# Designing a minibinder against a META domain protein

This site on a META domain-containing protein from Cryptobacteroides poses a mixed chemical problem. Its strands carry polar and positively charged side chains, while the adjoining loop offers methionines, alanines, threonines and exposed backbone. A binder has to cover the nonpolar surface while supplying partners for the polar groups it shields from water.

Every structure and binding outcome here comes from computation rather than experiment.

Target sequence: MKNLIRTAAAALVLLFSSCAGNVDLNGKWEIVSVGGETVEATETNPYLEFNTADGKVHGHTGCNLMNGKFTLDGKKLSFSNMATTMMAGPDMDLERSVLDAINSTASVKKASKDMVEVFDADGNQLMELRKK

Starting binder, a 68-residue helical design: NEDAEILIRIMKDYYEEYGGSPPSDYMQEKLKEMGLDPELVRKINIDEEEFRRVMDEAIRELEEEEQQ

Structure prediction before any mutation:
């Protein structure tokens, strides 16, 4: 007698193909915009360097060194225990903007292959980062 | 540089107690108590590798205490 091959399996394939890209922050990222302004540093371009293996972050504000921790759970990004050096320099307004953005960070979204966008808890964009 | 080592020690001690960066007036007050120029906090270039190493160690020590 004839076997009927079920063709309903095609509908189930569509349910399993909805993958969101995970954000991989590991490595060094240049801060290319903060507070809606393109970064123009006088001496040092600000950056963040994430080590996803141990949850530690290092970087530079444009004026001072940074060190601390981060957590990333899906799109939820949070910084904690951030310490900085305290040198005076020409880019102190940039430094304040970078630190304000870090302190307000709540989430991150992949924008392109080498770009991510960082947001506050209300969904306002704080920074754009470019992978180095 | 002995001045850089002093600054880093003050920052490490504060970080170990409070988990964050000391305010500028805290640094200046500590330097004054030691008989040093309070403006050193703004003048001394701290070595990046030394800062990273010391602050990473402070984080590790805090995490080990929490796990006991």

Each variant is compared with the baseline, the best design so far. Residues belong to the binder unless identified as the target's.

## 1. Position 19

Histidine goes in place of Gly19, a loop residue whose backbone hydrogen-bonds to target Asn81. The mutation is predicted to be harmful. No reliable binding pose emerges, possibly because the loop needs a backbone shape that glycine adopts most easily.

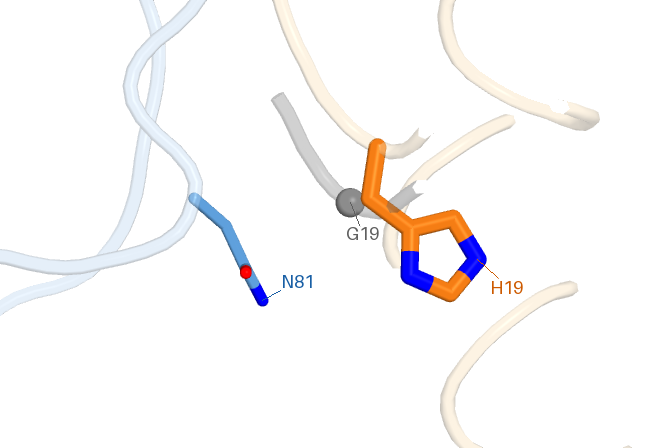
Histidine (orange) in place of Gly19 (gray), with target Asn81 (blue). Only one of the repeated predictions is pictured each time, with dashes for its possible hydrogen bonds; some don't hold up in repeat predictions, and the text doesn't count them.

## 2. Position 21

Loop residue Ser21 rests against target Ala83 and hydrogen-bonds to the backbone of target Met82 and Thr84. Tyrosine in its place is computed to be unfavorable. The binder's placement becomes uncertain, and the ring may be too bulky so near the target's backbone.

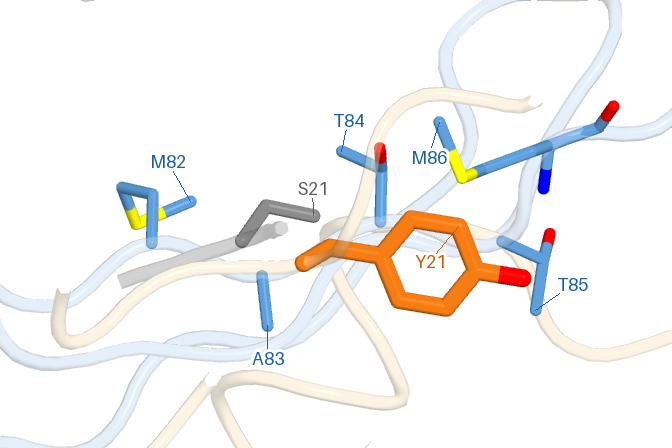
Tyrosine in place of Ser21, overlaid on the baseline pose beside target residues Met82 to Met86.

## 3. Positions 8, 24 and 52

This variant has tyrosine in place of Ile8, leucine in place of Ser24 and glutamate in place of Arg52. Ile8 (helix 1) has no consistent target contact, Ser24 (helix 2) grazes target Met86, and Arg52 (helix 4) lies against target His58. The combination is predicted to be harmful. It docks unreliably, and no single mutation can be blamed.

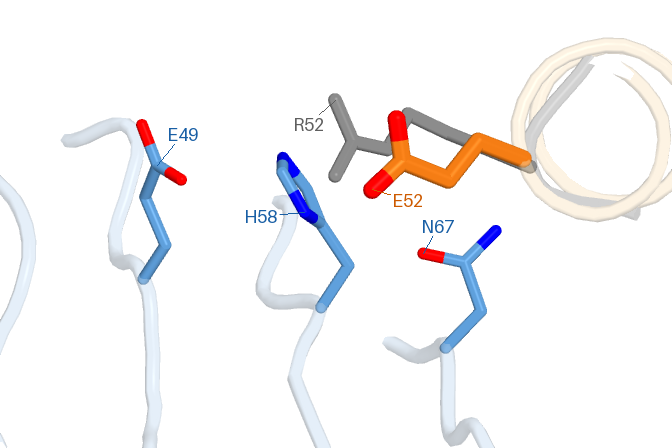
Glutamate in place of Arg52, near target Glu49, His58 and Asn67.

## 4. Position 52

Asparagine in place of Arg52 alters only that helix 4 neighbor of target His58. It is computed to be strongly favorable and enters the baseline. Asn52 keeps the packing and adds hydrogen bonds to target His58 and Asn67, suggesting that a short, neutral amide, both donor and acceptor, suits this polar patch.

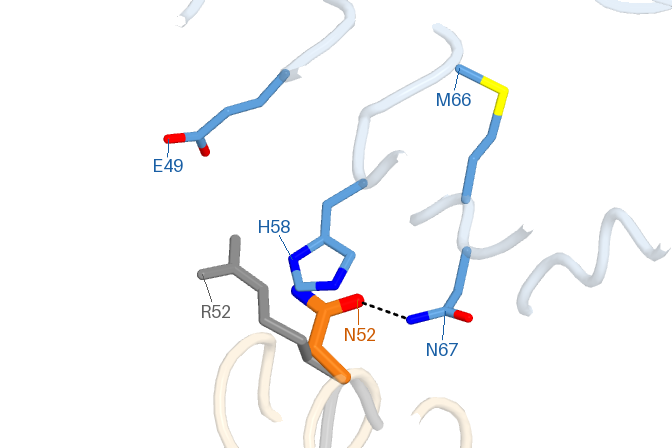
Asparagine in place of Arg52, with target Glu49, His58, Met66 and Asn67.

## 5. Position 11

In helix 1, tyrosine goes in place of Met11, which only brushes target Thr84 and Thr85. The mutation is predicted to be helpful and is kept. Tyr11 lies against target Thr85 and Met86 and hydrogen-bonds to the latter's backbone. These gains plausibly outweigh Phe51's lost contacts with target Met66 and Thr84.

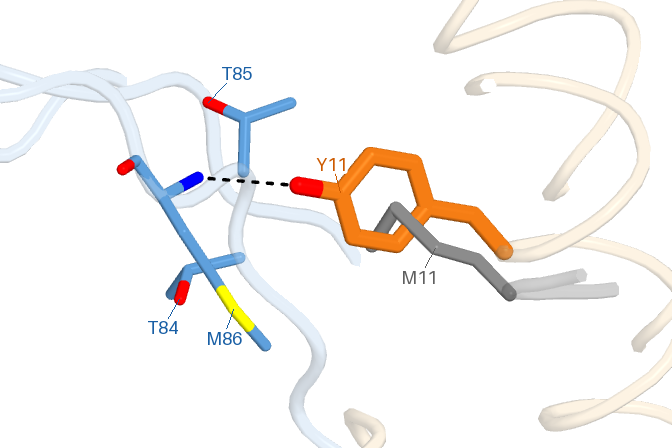
Tyrosine in place of Met11, beside target Thr84, Thr85 and Met86.

## 6. Position 48

Glu48, in helix 4, hydrogen-bonds to target Tyr47 and leans on target Leu65. Asparagine in its place is predicted to be very harmful. Both contacts survive, but Asn52 loses its hydrogen bond to target Asn67. Glutamate's length or charge may help seat the helix.

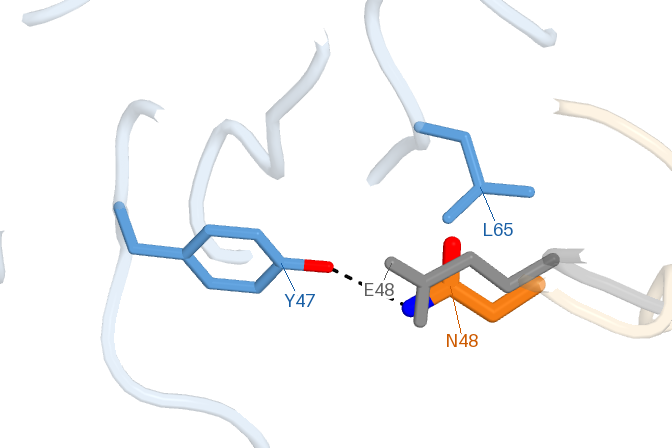
Asparagine in place of Glu48, with target Tyr47 and Leu65.

## 7. Position 46

Here methionine stands in place of Ile46, a loop residue packed against target Thr85. The result is computed to be highly unfavorable. No dependable pose is found, perhaps because branched isoleucine braces the loop better than flexible methionine.

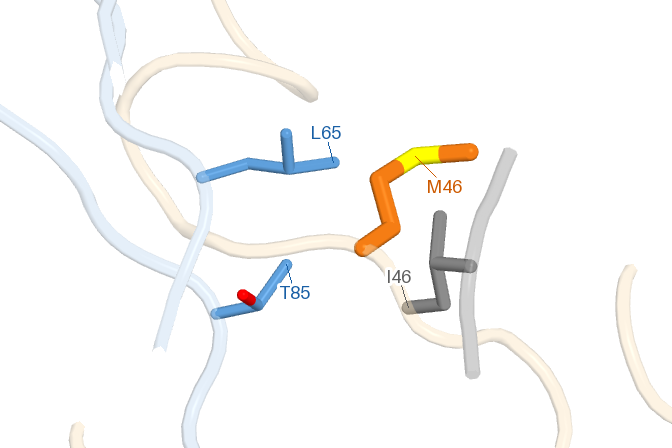
Methionine in place of Ile46, overlaid on the baseline pose with target Leu65 and Thr85.

## 8. Positions 15, 43 and 47

The mutations are lysine in place of Tyr15, arginine in place of Lys43 and glutamate in place of Asp47. Tyr15 (helix 1) covers target Asn81 and Ala83, hydrogen-bonding to the former's backbone. Lys43 (helix 3) and Asp47 (loop) skim target Met87 and Leu65, respectively. Together they are predicted to be very harmful, with no settled pose. Losing the tyrosine is a likely cause, though it is not tested alone.

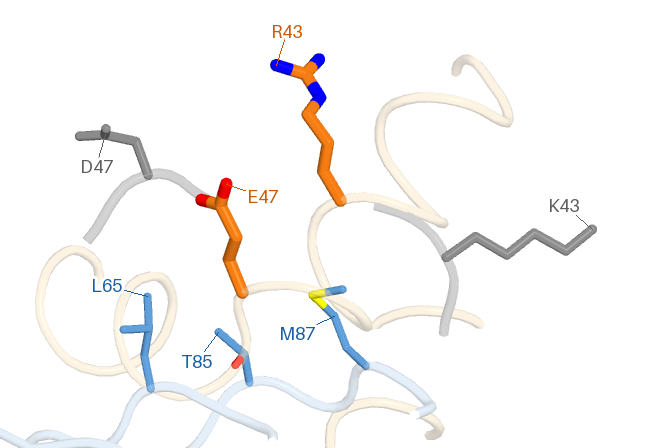
Arginine in place of Lys43 and glutamate in place of Asp47, overlaid on the baseline pose with target Leu65, Thr85 and Met87.

## 9. Position 42

Arg42, in helix 3, shares a backbone-to-backbone hydrogen bond with target Ala88. Glutamine in its place is predicted to be harmless but offers no clear gain, so arginine stays. The bond persists, presumably because it involves neither side chain.

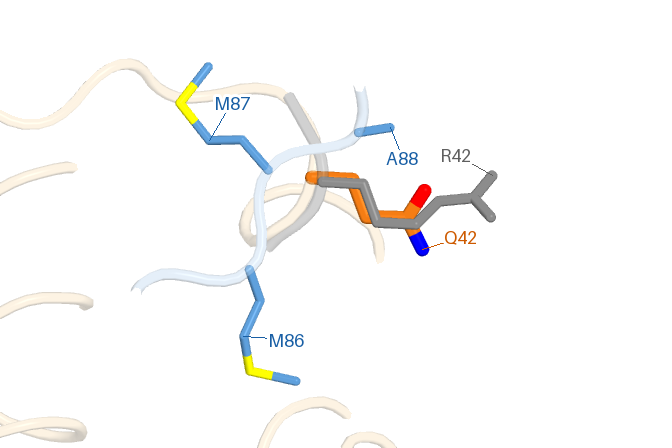
Glutamine in place of Arg42, near target Met86, Met87 and Ala88.

## 10. Position 21

Aspartate goes in place of Ser21, which touches target Ala83 and hydrogen-bonds to the backbone of target Thr84. This is computed to be strongly unfavorable. Docking is uncertain, and a larger, charged group may fit poorly where serine's hydroxyl sits.

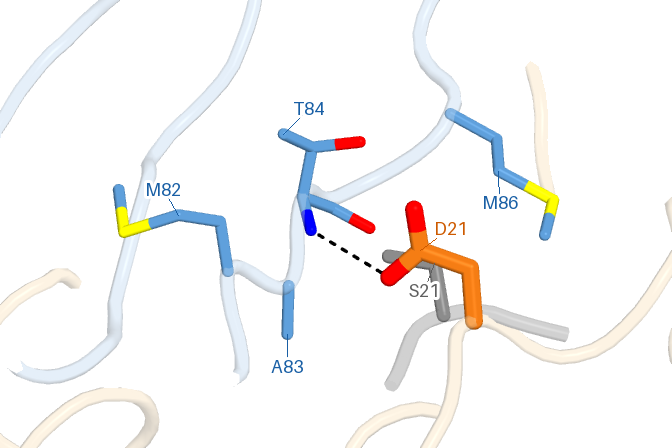
Aspartate in place of Ser21, with target Met82, Ala83, Thr84 and Met86.

## 11. Positions 20, 27 and 43

This variant puts isoleucine in place of both Gly20 and Met27, and arginine in place of Lys43. Gly20 (loop) grazes target Met82 and Ala83, Met27 (helix 2) rests on target Met86, and Lys43 brushes target Met87. The set is predicted to be helpful, and all three are carried forward.

Their own contacts change little. Ile59 gains contact with target Asn81, while Tyr11 and Pro22 lose packing against target Met86, as does Asp56 against target Lys56. These shifts neither explain the gain nor single out a mutation.

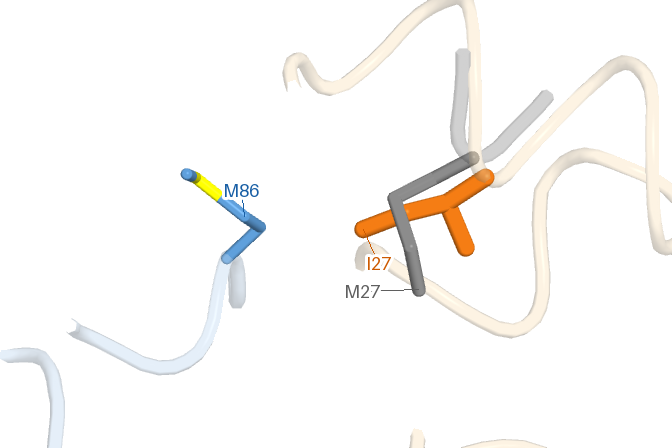
Isoleucine in place of Met27, beside target Met86.

## 12. Position 21

Lysine is tried in place of Ser21, the loop's contact with target Ala83 and Thr84. It is predicted to be very harmful, and the pose is unresolved. Since aromatic, acidic and basic replacements all fare badly, limited room is a likelier explanation than charge.

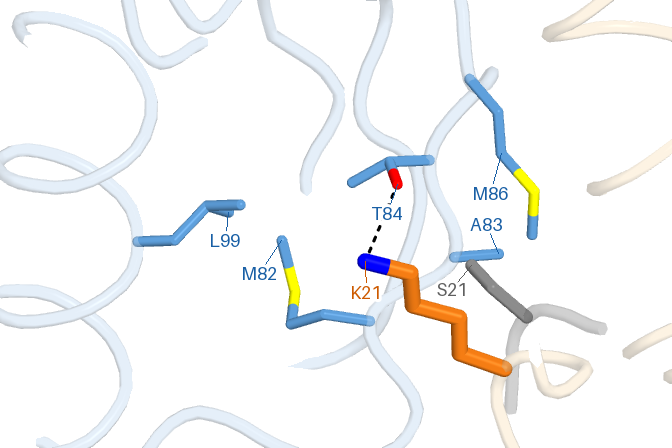
Lysine in place of Ser21, with target Met82, Ala83, Thr84, Met86 and Leu99.

## 13. Position 59

Ile59, in helix 4, contacts target Lys56, Lys69 and Asn81. Alanine in its place is computed to be favorable and joins the baseline. Ala59 hardly reaches target Lys56, but Asp56 now packs against that lysine and forms a salt bridge with it, while Arg42 settles against target Ala88. Removing bulk may let the charges pair.

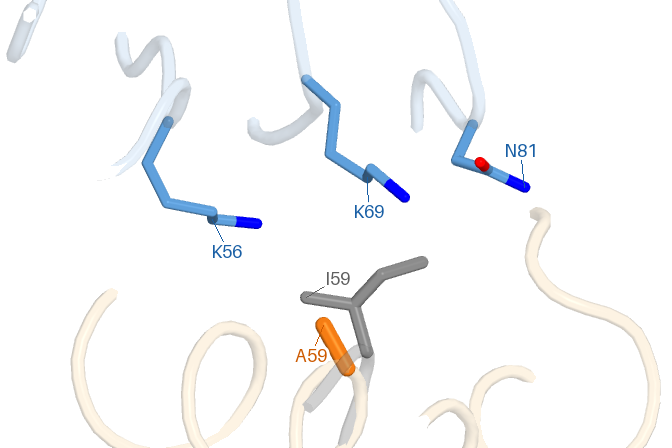
Alanine in place of Ile59, with target Lys56, Lys69 and Asn81.

## 14. Positions 23, 56 and 63

Leucine goes in place of Pro23, threonine in place of Asp56 and lysine in place of Glu63. Pro23 (loop) skims target Met86. In helix 4, Asp56 pairs with target Lys56 and hydrogen-bonds to target His58 and Asn67, while Glu63 pairs with target Lys69. The variant is computed to be highly unfavorable and lacks a reliable pose. Removing both lysines' acidic partners is a plausible cause, though no mutation is isolated.

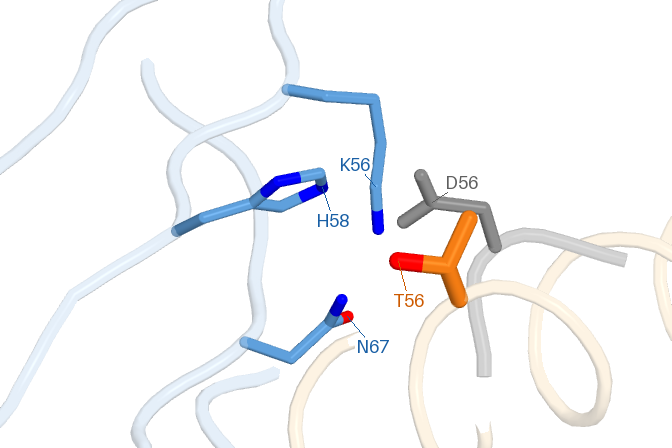
Threonine in place of Asp56, overlaid on the baseline pose with target Lys56, His58 and Asn67.

## 15. Position 47

Loop residue Asp47 makes only glancing contact with target Leu65. Valine in its place is predicted to be harmful. The contact stays marginal and Phe51 gains packing against target Thr84, so the contacts leave this outcome unexplained.

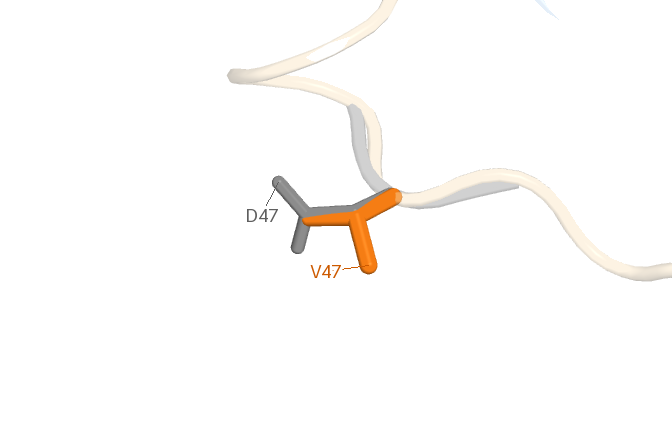
Valine in place of Asp47, with no target residue near enough to draw.

## 16. Position 43

Proline goes in place of Arg43, which brushes target Met87 from helix 3. The mutation is computed to be strongly unfavorable. Pro43 has no lasting target contact. Although Ile27 gains packing against target Met86, Arg42 and Asn52 lose hydrogen bonds to target Ala88 and His58, respectively, and Asn45 leaves target Met87. Proline probably distorts the helix and displaces its neighbors.

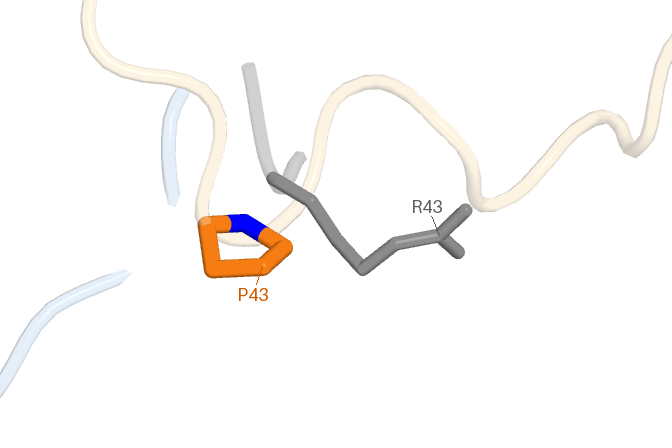
Proline in place of Arg43, with no target residue close enough to show.

## 17. Positions 20, 52 and 59

This variant has proline in place of Ile20, arginine in place of Asn52 and isoleucine in place of Ala59. Ile20 grazes target Met82 and Ala83, Asn52 hydrogen-bonds to target His58 and Asn67, and Ala59 skims target Lys56. The combination is predicted to be very harmful.

Pro20 and Ile59 add packing, but Arg52 bonds only to target His58, Gly19 loses its bond to target Asn81, and Ser21 loses target Ala83 and Thr84. Undoing two earlier gains and reshaping the loop may both contribute.

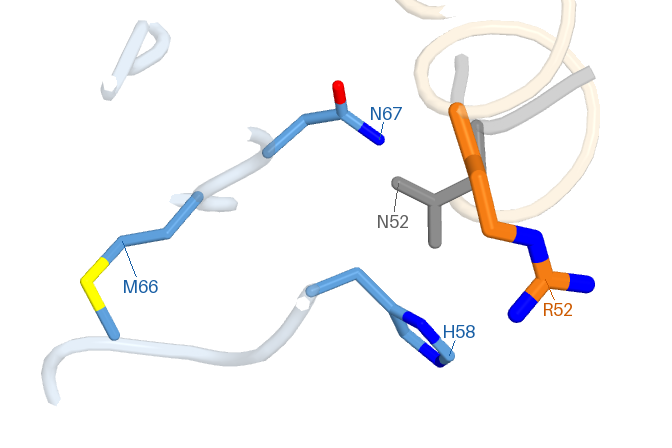
Arginine in place of Asn52, with target His58, Met66 and Asn67.

## 18. Positions 11, 42 and 55

Phenylalanine goes in place of both Tyr11 and Met55, and tyrosine in place of Arg42. Tyr11 covers target Thr85 and bonds to the backbone of target Met86, Arg42 engages target Ala88, and Met55 (helix 4) lies on target Asn67. The set is computed to be highly unfavorable, with no dependable pose. Phenylalanine lacks Tyr11's hydrogen-bonding hydroxyl, but either of the other new rings could also be responsible.

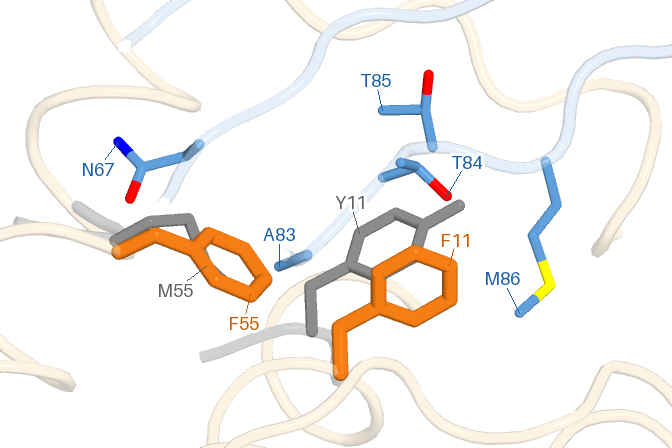
Phenylalanine in place of Tyr11 and Met55, with target Asn67 and Ala83 to Met86.

## The resulting design

The best design is variant 13, predicted to bind far better than the start, with a confidently modelled interface. Its new residues are Tyr11, Ile20, Ile27, Arg43, Asn52 and Ala59.

Final sequence: NEDAEILIRIYKDYYEEYGISPPSDYIQEKLKEMGLDPELVRRINIDEEEFNRVMDEAARELEEEEQQ

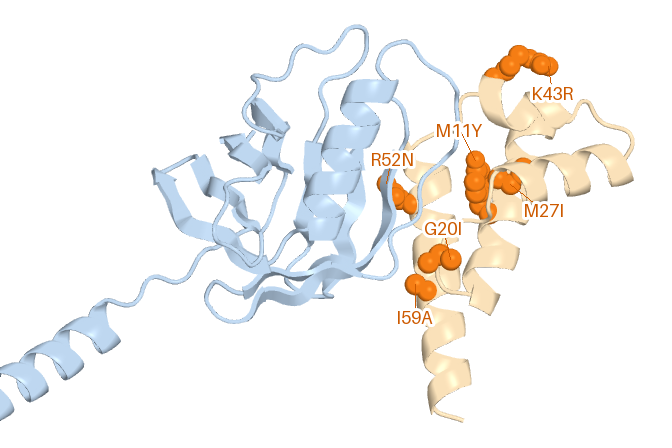
The final complex, with the target pale blue, the binder pale orange and side chains that differ from the start as orange spheres.

## What this target wants

Along the target's loop, the predictions favor hydrogen bonds to exposed backbone. Tyr11 and Tyr15 combine these with ring packing, Ser21 supplies one from a small residue, and position 42 uses its own backbone, tolerating arginine or glutamine. Glycine is preferred at 19, and branched isoleucine at 46.

Across the strands, the favored design presents matched polar groups from helix 4: Glu48 for target Tyr47, the short amide of Asn52 for target His58 and Asn67, and acidic Asp56 and Glu63 for target Lys56 and Lys69. Phe51 and Met55 provide nonpolar packing, while position 59 does better with alanine than isoleucine despite touching less.

The predictions argue against larger residues at 21, arginine at 52, asparagine at 48, valine at 47 and proline at 43. Combined mutations also suggest, less firmly, avoiding the loss of either interface tyrosine or of the acids facing the target's lysines.